# Editing an antibody Fv against the KH-like domain of a Bacteroidota GTPase Der

Target, the GTPase Der C-terminal KH-domain-like domain-containing protein: MKAVTGEVPTSELNTVILKAIESYHPPVVRGHPVKIKFVTQLPTATPSFAFFCNFPDDIKTPYRNYLENQLRSKFPLSGVPVRIYFRQK

Starting design, an antibody Fv with heavy chain (H:) and light chain (L:), each numbered sequentially: VH: EVQLVQSGAEVKKPGESLKISCQAFGYTFTNHPIEWIRQMPGQGLEWIGLIRTSQSQPNYNENFKGQATLSADKSSSTAYLQWSSLKASDTAMYFCARIDDNDVYNTALDYWGQGTMVTVSS VL: DVVMTQTPLSLPVTPGEPASISCTSGQSVLNKNGYNLLHWYLQKPGQSPKLLIYKASDRASGVPDRFSGSGSGTDFTLKISRVEAEDVGVYFCSQGLHSPLTFGQGTKLEIK

The predicted pose of the binder on its target:
């Protein structure tokens, strides 16, 4: 394993995610848009990110993969397992 | 393999309540919202609302708020439509359907239940 | 509510001939990512609706390629290149972007 644990500054994390959302919008289900409010890195050995949003159920694999790819493109997460969680807020 | 199985037909009187079940088979229930649509005799299709099955978050057609209640039971992979105080005009075929989960921008209803006929007459 | 208007409402067709159904939405169904959330369903006699076409032009699994969809924004078309007896039923368009979900009135396709 090339990387052990990577911590990402919270302000940079949210800036990356805001731009990702502007480039490719979250789903809208029956007139109810998913709003991703903020993201935080959890204090775990495997890099883990919690996305807080109004409708976690509406985020499916294609959009989850998009967000993961955006994280991997901006942060040193190459070759590292990454966990992504969607939580209601 | 994917299948939504609804409870049987019901004959009701005005003012009675209704509870229809929709049991999911052949897929992970919590990955797909369940939607409810009714078809009144000689009329088109009318959306009642949806229930998000992982966290039990509903959205309703405003025309049915206060009448319809949507719920889901993860342990039995079953969604429910409850209807308070039925009127004769609520006579319809009631369908459950799921939203496709493999393409997040596909809001189509890829599998539908067989329908539950509800007749409301005095 | 976004009104979905289908034409024609009745469509008698000779087997082997083409058929075309128009659907017009009262508001654009093009989402912010450029997808048209316009879907077509077929309800055969005595059955539940079944998905035919999603996102205006993508065929659902198992749908023959004689069915095709086109259009963008507010104006959409379903075409059947050669109608077969098994195609009889009511065709509905539906928009999935706006609340509430709405359907067209239906087009009854019949063999004449």
């Amino acid at each position: 394993m090339k990387a052990v644990t990577g911590e990402v500054p919270t302000s940079e994390l949210n800036t990356v995610i805001l731009k990702a959302i502007e480039s490719y919008h979250p789903p809208v289900v029956r007139g109810h848009p998913v709003k991703i409010k903020f993201v935080t890195q959890l204090p775990t050995a495997t890099p883990s990110f919690a996305f807080f949003c109004n409708f976690p159920d509406d985020i499916k694999t294609p959009y989850r993969n998009y967000l993961e790819n955006q994280l991997r493109s901006k942060f040193p997460l190459s070759g590292v397992p990454v966990r992504i969680y969607f939580r209601q807020k | 393999e994917v299948q939504l199985v609804q409870s049987g037909a019901e004959v009701k009187k005005p003012g009675e309540s209704l509870k229809i079940s929709c049991q999911a088979f052949g897929y992970t229930f919590t990955n797909h919202p369940i939607e409810w649509i009714r078809q009144m005799p000689g009329q088109g299709l009318e959306w009642i609302g949806l229930i998000r099955t992982s966290q039990s978050q509903p959205n309703y057609n405003e025309n049915f708020k206060g009448q319809a209640t949507l719920s889901a039971d993860k342990s039995s992979s079953t969604a429910y439509l409850q209807w308070s105080s039925l009127k004769a005009s609520d006579t319809a075929m009631y369908f459950c359907a799921r939203i496709d989960d493999n393409d997040v921008y596909n809001t189509a209803l890829d599998y539908w239940g067989q329908g539950t006929m509800v007749t409301v007459s005095s | 509510d976004v009104v979905m208007t289908q034409t024609p409402l009745s469509l008698p067709v000779t087997p082997g001939e083409p058929a075309s159904i128009s659907c017009t939405s009262g508001q654009s169904v093009l989402n912010k990512n450029g997808y048209n959330l316009l879907h077509w369903y077929l309800q055969k006699p005595g059955q539940s609706p079944k998905l035919l076409i999603y996102k205006a032009s993508d065929r659902a699994s198992g749908v023959p390629d004689r069915f095709s969809g086109s259009g963008s924004g507010t104006d959409f078309t379903l075409k059947i290149s050669r109608v077969e007896a098994e195609d009889v039923g009511v065709y509905f368009c539906s928009q999935g972007l706006h609340s509430p979900l709405t359907f067209g009135q239906g087009t009854k396709l019949e063999i004449k």

The structures here are computed models, and whether each edit helps or hurts binding is likewise a computer prediction that no experiment has confirmed.

1. Trial 1. In the second heavy-chain loop, CDR-H2, what happens if H:Arg52Phe and H:Gln57Leu go into the starting design together?
Result: the edited design is far less likely to bind, by the model, and the starting design remains the best design so far. H:Arg52 packs on target Phe55, Asp57 and Asp58 and forms a salt bridge with Asp58. H:Gln57 packs on target Phe55 and Gln88, and its side chain hydrogen-bonds to the backbone of Asn54. The model finds no trustworthy placement for the new pair. A likely reason is that neither phenylalanine nor leucine can replace the lost charge and polarity.

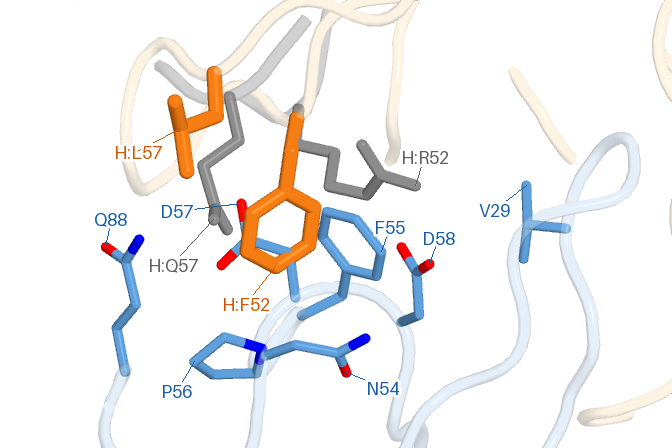
H:Arg52Phe and H:Gln57Leu laid onto the earlier pose, near target Phe55, Asp57, Asp58 and Gln88; old side chains are gray, new ones orange and target residues blue. Only one of the repeated predictions is pictured each time, with dashes for its possible hydrogen bonds; the description keeps to bonds found in a majority of the models.

2. Trial 2. Can H:Gln55Met in CDR-H2 be combined with L:Asn33Asp in CDR-L1?
Result: predicted affinity stays about the same, so the edits are not adopted. H:Gln55 packs on target Pro56, while its backbone hydrogen-bonds to Asp57. Met55 keeps that backbone bond but packs on Asp57 instead. L:Asn33 packs on target Tyr24 and His25 and bonds to the His25 backbone; Asp33 only grazes Tyr24. L:Leu97 also loses its packing on target Val28. The contacts do not explain why these losses carry so little predicted cost.

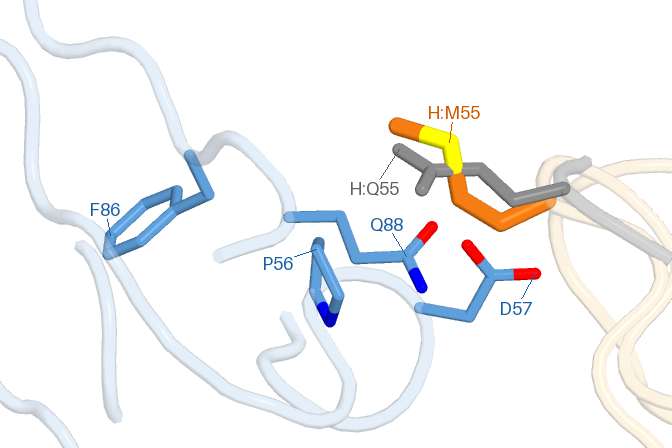
H:Gln55Met beside target Pro56, Asp57, Phe86 and Gln88.

3. Trial 3. What do H:Asp103Gly in CDR-H3 and L:Asn33Tyr in CDR-L1 do as a pair?
Result: this pair is expected to reduce affinity greatly, and it is dropped. H:Asp103 makes only slight contact with target Pro62, whereas L:Asn33 has the packing and hydrogen bond at Tyr24 and His25 described above. The variant's pose is too uncertain to show what replaces them. Swapping the small, polar asparagine for a bulky aromatic ring may disturb this spot, but the glycine could equally be at fault.

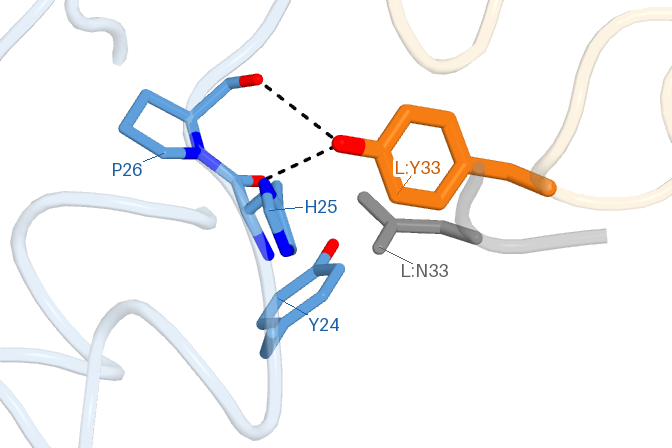
L:Asn33Tyr beside target Tyr24, His25 and Pro26.

4. Trial 4. How does the best design so far respond to H:Thr53Asp in CDR-H2 with L:Asn33Ser in CDR-L1?
Result: predicted affinity decreases sharply, and neither edit is kept. H:Thr53 lies at the edge of target Asp57, touching it only lightly, and L:Asn33 holds Tyr24 and His25. No reliable new contacts can be read. One plausible reason is repulsion, since Asp53 would bring a negative charge near the negative Asp57; the shorter Ser33 may also matter.

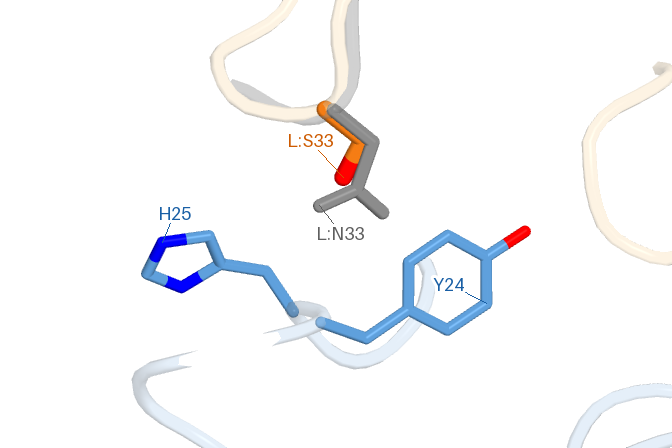
L:Asn33Ser laid onto the earlier pose, near target Tyr24 and His25.

5. Trial 5. What if H:Arg52Thr in CDR-H2 is joined by H:Asp101Glu in CDR-H3?
Result: the design becomes far less likely to bind, by the model, and the best design so far is unchanged. H:Arg52 supplies the salt bridge to target Asp58 and packing on Phe55, Asp57 and Asp58, and H:Asp101 packs on target Lys60. The interface is not confidently modelled after the edits. Threonine is smaller than arginine and uncharged, which probably contributes, although the share due to Glu101 cannot be separated.

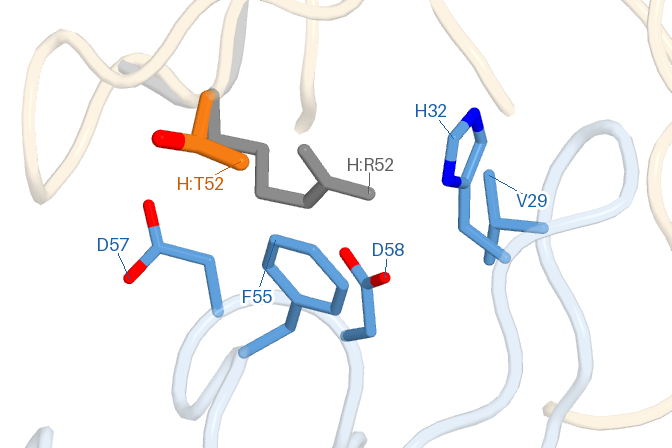
H:Arg52Thr laid onto the earlier pose, near target Phe55, Asp57 and Asp58.

6. Trial 6. Within CDR-H3, is there room for H:Asp103Glu and H:Tyr105Arg?
Result: the pair is expected to reduce affinity, a plain loss, and is rejected. H:Tyr105 packs on target Tyr24 and Pro27, and its side chain bonds to the His25 backbone; Arg105 makes no lasting contact. Glu103, like Asp103, just brushes Pro62. In CDR-H2, H:Ser54 gains a hydrogen bond to Asp57, while H:Gln55 loses its packing on Pro56 and its backbone bond to Asp57. Losing the aromatic ring at 105 is the likelier cause.

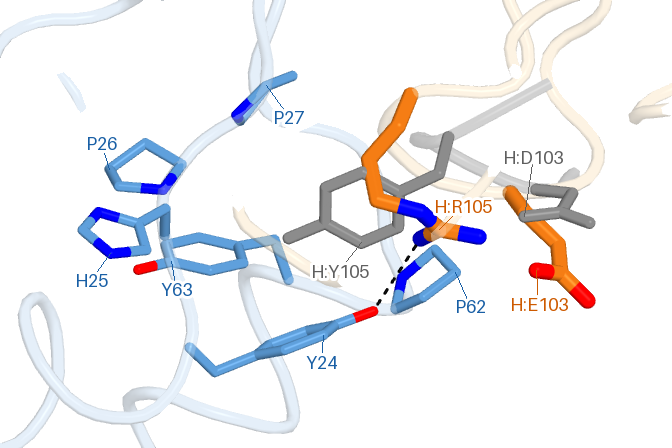
H:Tyr105Arg and H:Asp103Glu beside target Tyr24, His25, Pro27 and Pro62.

7. Trial 7. Does H:Thr53Ile in CDR-H2 work alongside L:Asn33Tyr in CDR-L1?
Result: predicted affinity falls by a large margin, so the best design so far stands. H:Thr53 has only a marginal contact with target Asp57, and L:Asn33 again contributes the contacts to Tyr24 and His25. With no dependable pose, their fate is unknown. Isoleucine's greasy side chain may suit the charged Asp57 poorly, but Tyr33 is an equally possible culprit.

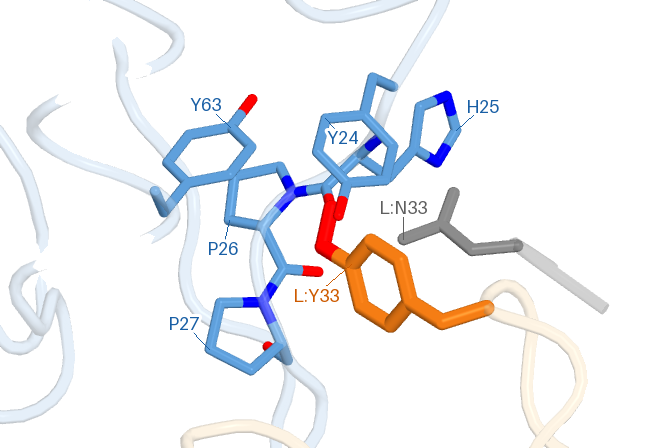
L:Asn33Tyr beside target Tyr24, His25, Pro26, Pro27 and Tyr63.

8. Trial 8. In the light chain, how do L:Asn33Ser in CDR-L1 and L:Leu101Asn in CDR-L3 fare together?
Result: by the model, the variant is far less likely to bind, and both edits are discarded. L:Asn33 contacts target Tyr24 and His25, and L:Leu101 packs on target Arg30. The model cannot place the new side chains with confidence. Asn101 is more polar than leucine and may pack less well, but the trial does not isolate either edit.

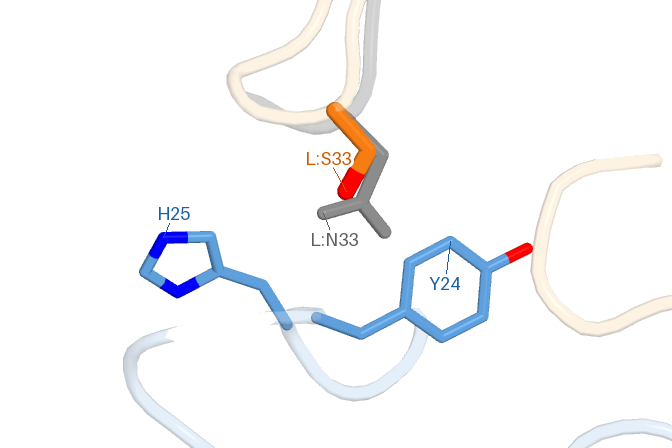
L:Asn33Ser laid onto the earlier pose, near target Tyr24 and His25.

9. Trial 9. What follows from putting H:Gln55Tyr and H:Gln57Asn into CDR-H2?
Result: predicted affinity increases, and both edits are carried forward in a new best design so far. Gln55 packed on target Pro56 alone; Tyr55 packs on Pro56, Asp57, Arg87 and Gln88 and keeps the backbone bond to Asp57. Asn57 still packs on Phe55, but exchanges the bond to the Asn54 backbone for one to Gln88. H:Asp101 gains a bond to the Thr61 backbone, while L:Leu97 loses Val28. The larger aromatic surface at 55 is a likely contributor.

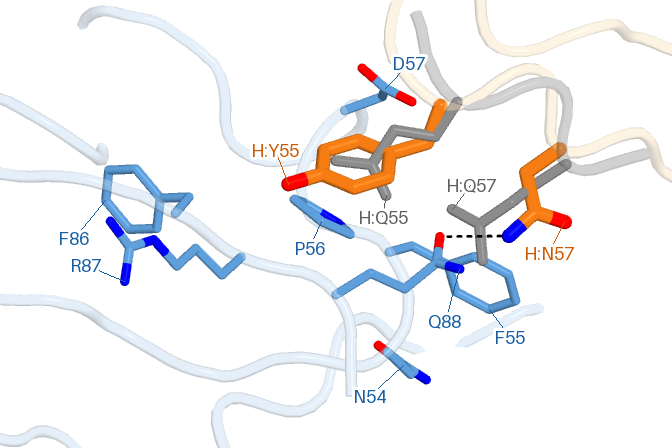
H:Gln55Tyr and H:Gln57Asn beside target Phe55, Pro56, Asp57, Arg87 and Gln88.

10. Trial 10. With Tyr55 and Asn57 in place, what do H:Leu50Phe and H:Ser54Ile do in the same loop?
Result: the pair is expected to cut affinity greatly and is not retained. H:Leu50 packs on target Arg30, and the backbone of H:Ser54 hydrogen-bonds to Asp57. The edited interface cannot be modelled confidently. Both replacements are bulkier, so crowding is a possible reason.

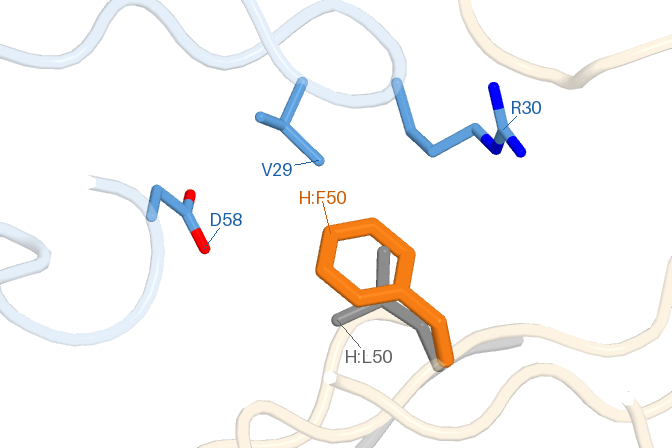
H:Leu50Phe laid onto the earlier pose, near target Val29, Arg30 and Asp58.

11. Trial 11. Can CDR-H3 take H:Asp101Tyr and H:Leu109Arg?
Result: predicted affinity drops steeply, leaving the best design so far as it was. H:Asp101 packs on target Lys60 and hydrogen-bonds to both the backbone and side chain of Thr61; H:Leu109 barely meets Arg30. The new arrangement is unresolved. Tyr101 removes a negative charge beside Lys60, and Arg109 adds a positive one near Arg30, so unfavorable charge changes may be responsible.

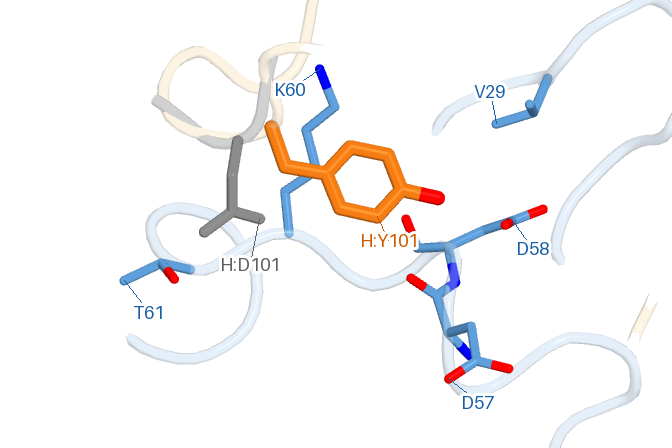
H:Asp101Tyr laid onto the earlier pose, near target Asp57, Asp58, Lys60 and Thr61.

12. Trial 12. What is the effect of H:Thr107Asp in CDR-H3 with L:Asn33Tyr in CDR-L1?
Result: the design is more likely to bind, by the model, and both edits are carried forward. Thr107 offered target Arg30 only a backbone hydrogen bond. Asp107 keeps it and adds packing and a salt bridge, a natural match of opposite charges. Tyr33 packs on His25, which Asn33 merely skimmed in this background. H:Tyr55 loses its packing on Asp57. Tyr33 accompanied large predicted losses in trials 3 and 7, so its own contribution remains unclear.

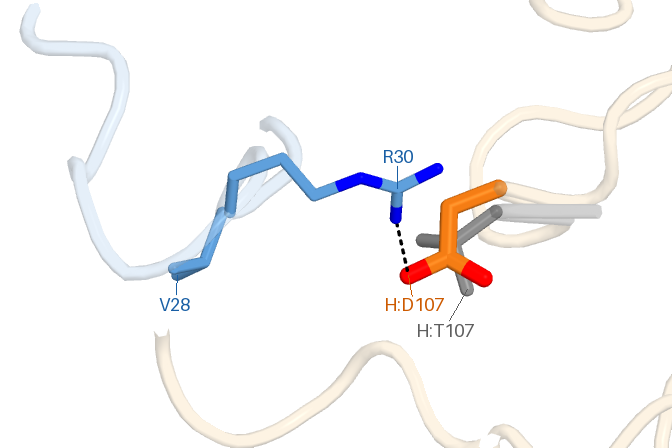
H:Thr107Asp beside target Val28 and Arg30.

13. Trial 13. How does the updated design tolerate H:Val104Asp and H:Asn106Tyr in CDR-H3?
Result: it is far less likely to bind, by the model, and the edits go no further. H:Val104 packs on target Tyr24, Pro27, Pro62 and Tyr63, while the backbone of H:Asn106 bonds to Lys60. No credible pose emerges for the variant. Placing a charged aspartate among those largely nonpolar and aromatic neighbors is a probable problem, though Tyr106 is not cleared.

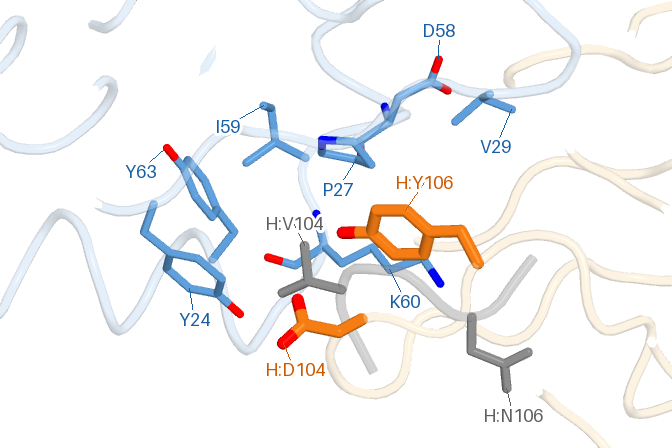
H:Val104Asp and H:Asn106Tyr laid onto the earlier pose, near target Tyr24, Pro27, Lys60 and Tyr63.

14. Trial 14. Do H:Arg52Tyr and H:Asn59Asp suit CDR-H2?
Result: a large fall in predicted affinity follows, and the best design so far keeps its arginine and asparagine. H:Arg52 still forms the Asp58 salt bridge and packs on Phe55, Asp57 and Asp58; H:Asn59 packs on and hydrogen-bonds to target His32. Their replacements have no settled position. Tyr52 lacks the positive charge that pairs with Asp58, a likely part of the loss.

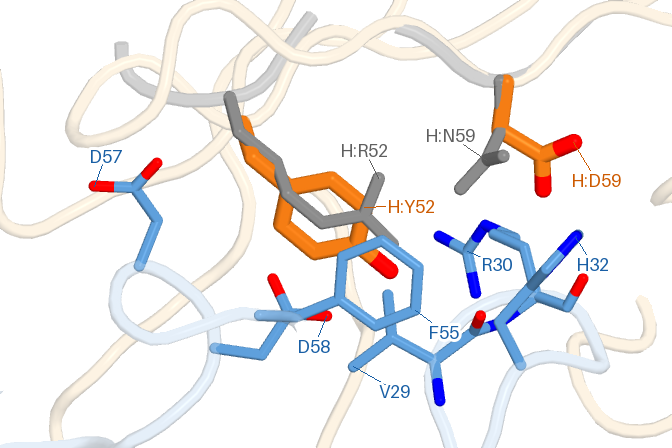
H:Arg52Tyr and H:Asn59Asp laid onto the earlier pose, near target His32, Phe55, Asp57 and Asp58.

15. Trial 15. What do H:Ile99Leu and H:Asp110Ala change in CDR-H3?
Result: the two edits are expected to enhance affinity, and they join the best design so far. Ile99 touched Val29, Arg30 and Lys60 only faintly; Leu99 packs on Lys60. Position 110 has no steady target contact before or after. H:Pro33 now packs on Asp57, H:Asp101 on Thr61, and H:Tyr55 bonds to the Gln88 backbone. Against that, Tyr55 loses its backbone bond to Asp57 and its packing on Arg87, and H:Asp107 loses packing on Arg30. These mixed shifts do not fully explain the gain.

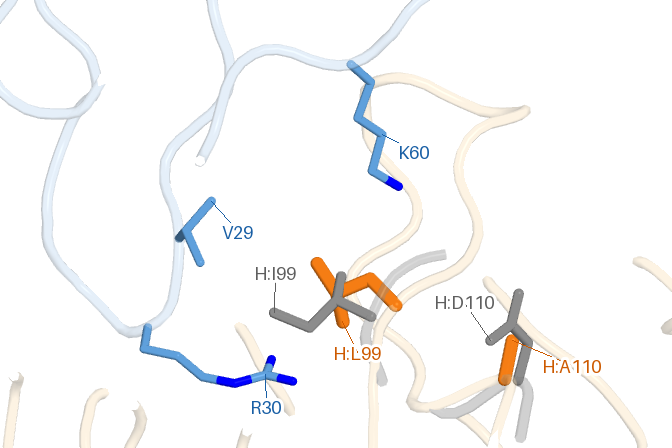
H:Ile99Leu and H:Asp110Ala beside target Val29, Arg30 and Lys60.

16. Trial 16. Could tyrosines serve at two heavy-chain positions, through H:Glu35Tyr in CDR-H1 and H:Arg52Tyr in CDR-H2?
Result: predicted affinity declines severely, and both edits are refused. H:Glu35 forms a salt bridge with target Arg30, and H:Arg52 forms one with Asp58. The variant yields no secure pose. Uncharged tyrosine can maintain neither charge pair, which plausibly accounts for much of the loss.

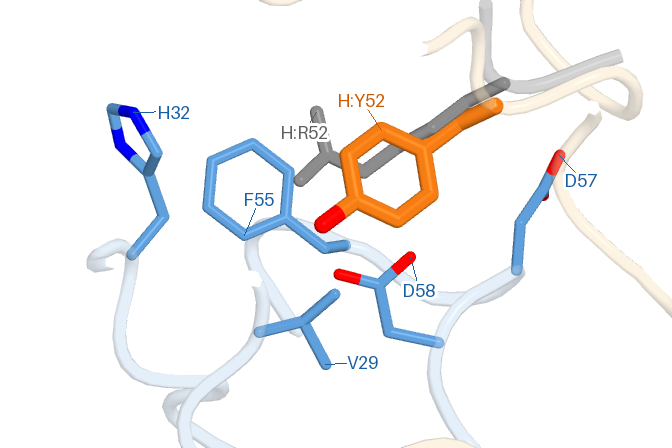
H:Arg52Tyr laid onto the earlier pose, near target Phe55, Asp57 and Asp58.

17. Trial 17. What becomes of CDR-H3 with H:Asp103Trp and H:Tyr105Leu?
Result: the variant is far less likely to bind, by the model, and is set aside. Trp103 packs on target Lys60 but gives up Asp103's backbone bond to it. Leu105 makes no steady contact, losing Tyr105's packing on Tyr24 and Pro27 and its bond to the His25 backbone. H:Asn31, H:Tyr55 and H:Asn57 gain hydrogen bonds, whereas H:Pro33 and H:Leu99 lose packing. Leucine has neither the ring nor the hydroxyl of tyrosine, a likely reason for the decline.

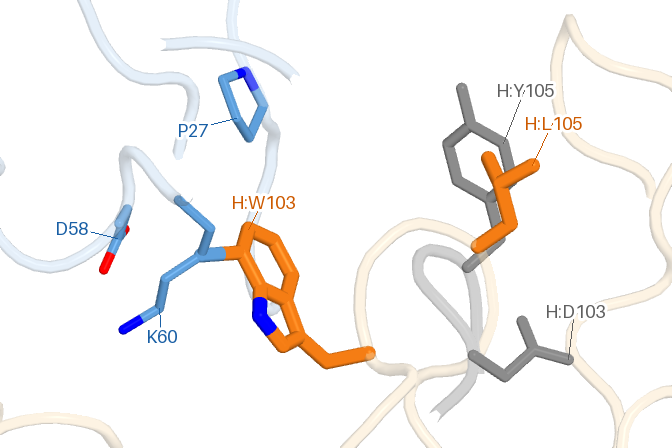
H:Asp103Trp and H:Tyr105Leu, with the old binder laid onto the new pose, near target Pro27, Asp58 and Lys60.

The overall best is the design from trial 15, predicted to bind far better than the start. It carries H:Gln55Tyr, H:Gln57Asn, H:Ile99Leu, H:Thr107Asp, H:Asp110Ala and L:Asn33Tyr.

Final design: VH: EVQLVQSGAEVKKPGESLKISCQAFGYTFTNHPIEWIRQMPGQGLEWIGLIRTSYSNPNYNENFKGQATLSADKSSSTAYLQWSSLKASDTAMYFCARLDDNDVYNDALAYWGQGTMVTVSS VL: DVVMTQTPLSLPVTPGEPASISCTSGQSVLNKYGYNLLHWYLQKPGQSPKLLIYKASDRASGVPDRFSGSGSGTDFTLKISRVEAEDVGVYFCSQGLHSPLTFGQGTKLEIK

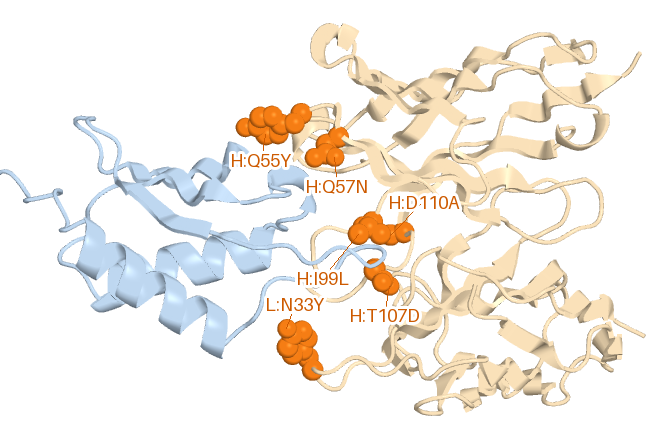
The whole final complex, with the target pale blue, the binder pale orange and the side chains that differ from the start shown as orange spheres.

What this target wants from a binder

The predictions favor matching charges. Target Arg30 meets acids at H:35 and H:107, Lys60 meets acids at H:100 and H:101, and Asp58 meets arginine at H:52. Every replacement of H:Arg52, by Phe, Thr or Tyr, comes with a large predicted loss, though always beside another edit. Even the charge-preserving H:Asp101Glu appears in a failed pair, so charge alone may not suffice there.

They also favor tyrosine at H:105, facing Tyr24, Pro27 and the His25 backbone; Arg and Leu both lose those contacts. A nonpolar side chain seems to suit H:104, and a broad aromatic one H:55, against Pro56 and Gln88. Asparagine at H:57 and leucine at H:99 belong to improved pairs, so their separate value is uncertain.

Position L:33 is the caution: tyrosine accompanies both large losses and a gain, depending on partners and background. The safest reading is to avoid removing the charge at H:52 or the ring at H:105, to avoid placing a charge at H:104, and to test paired edits singly before trusting either one.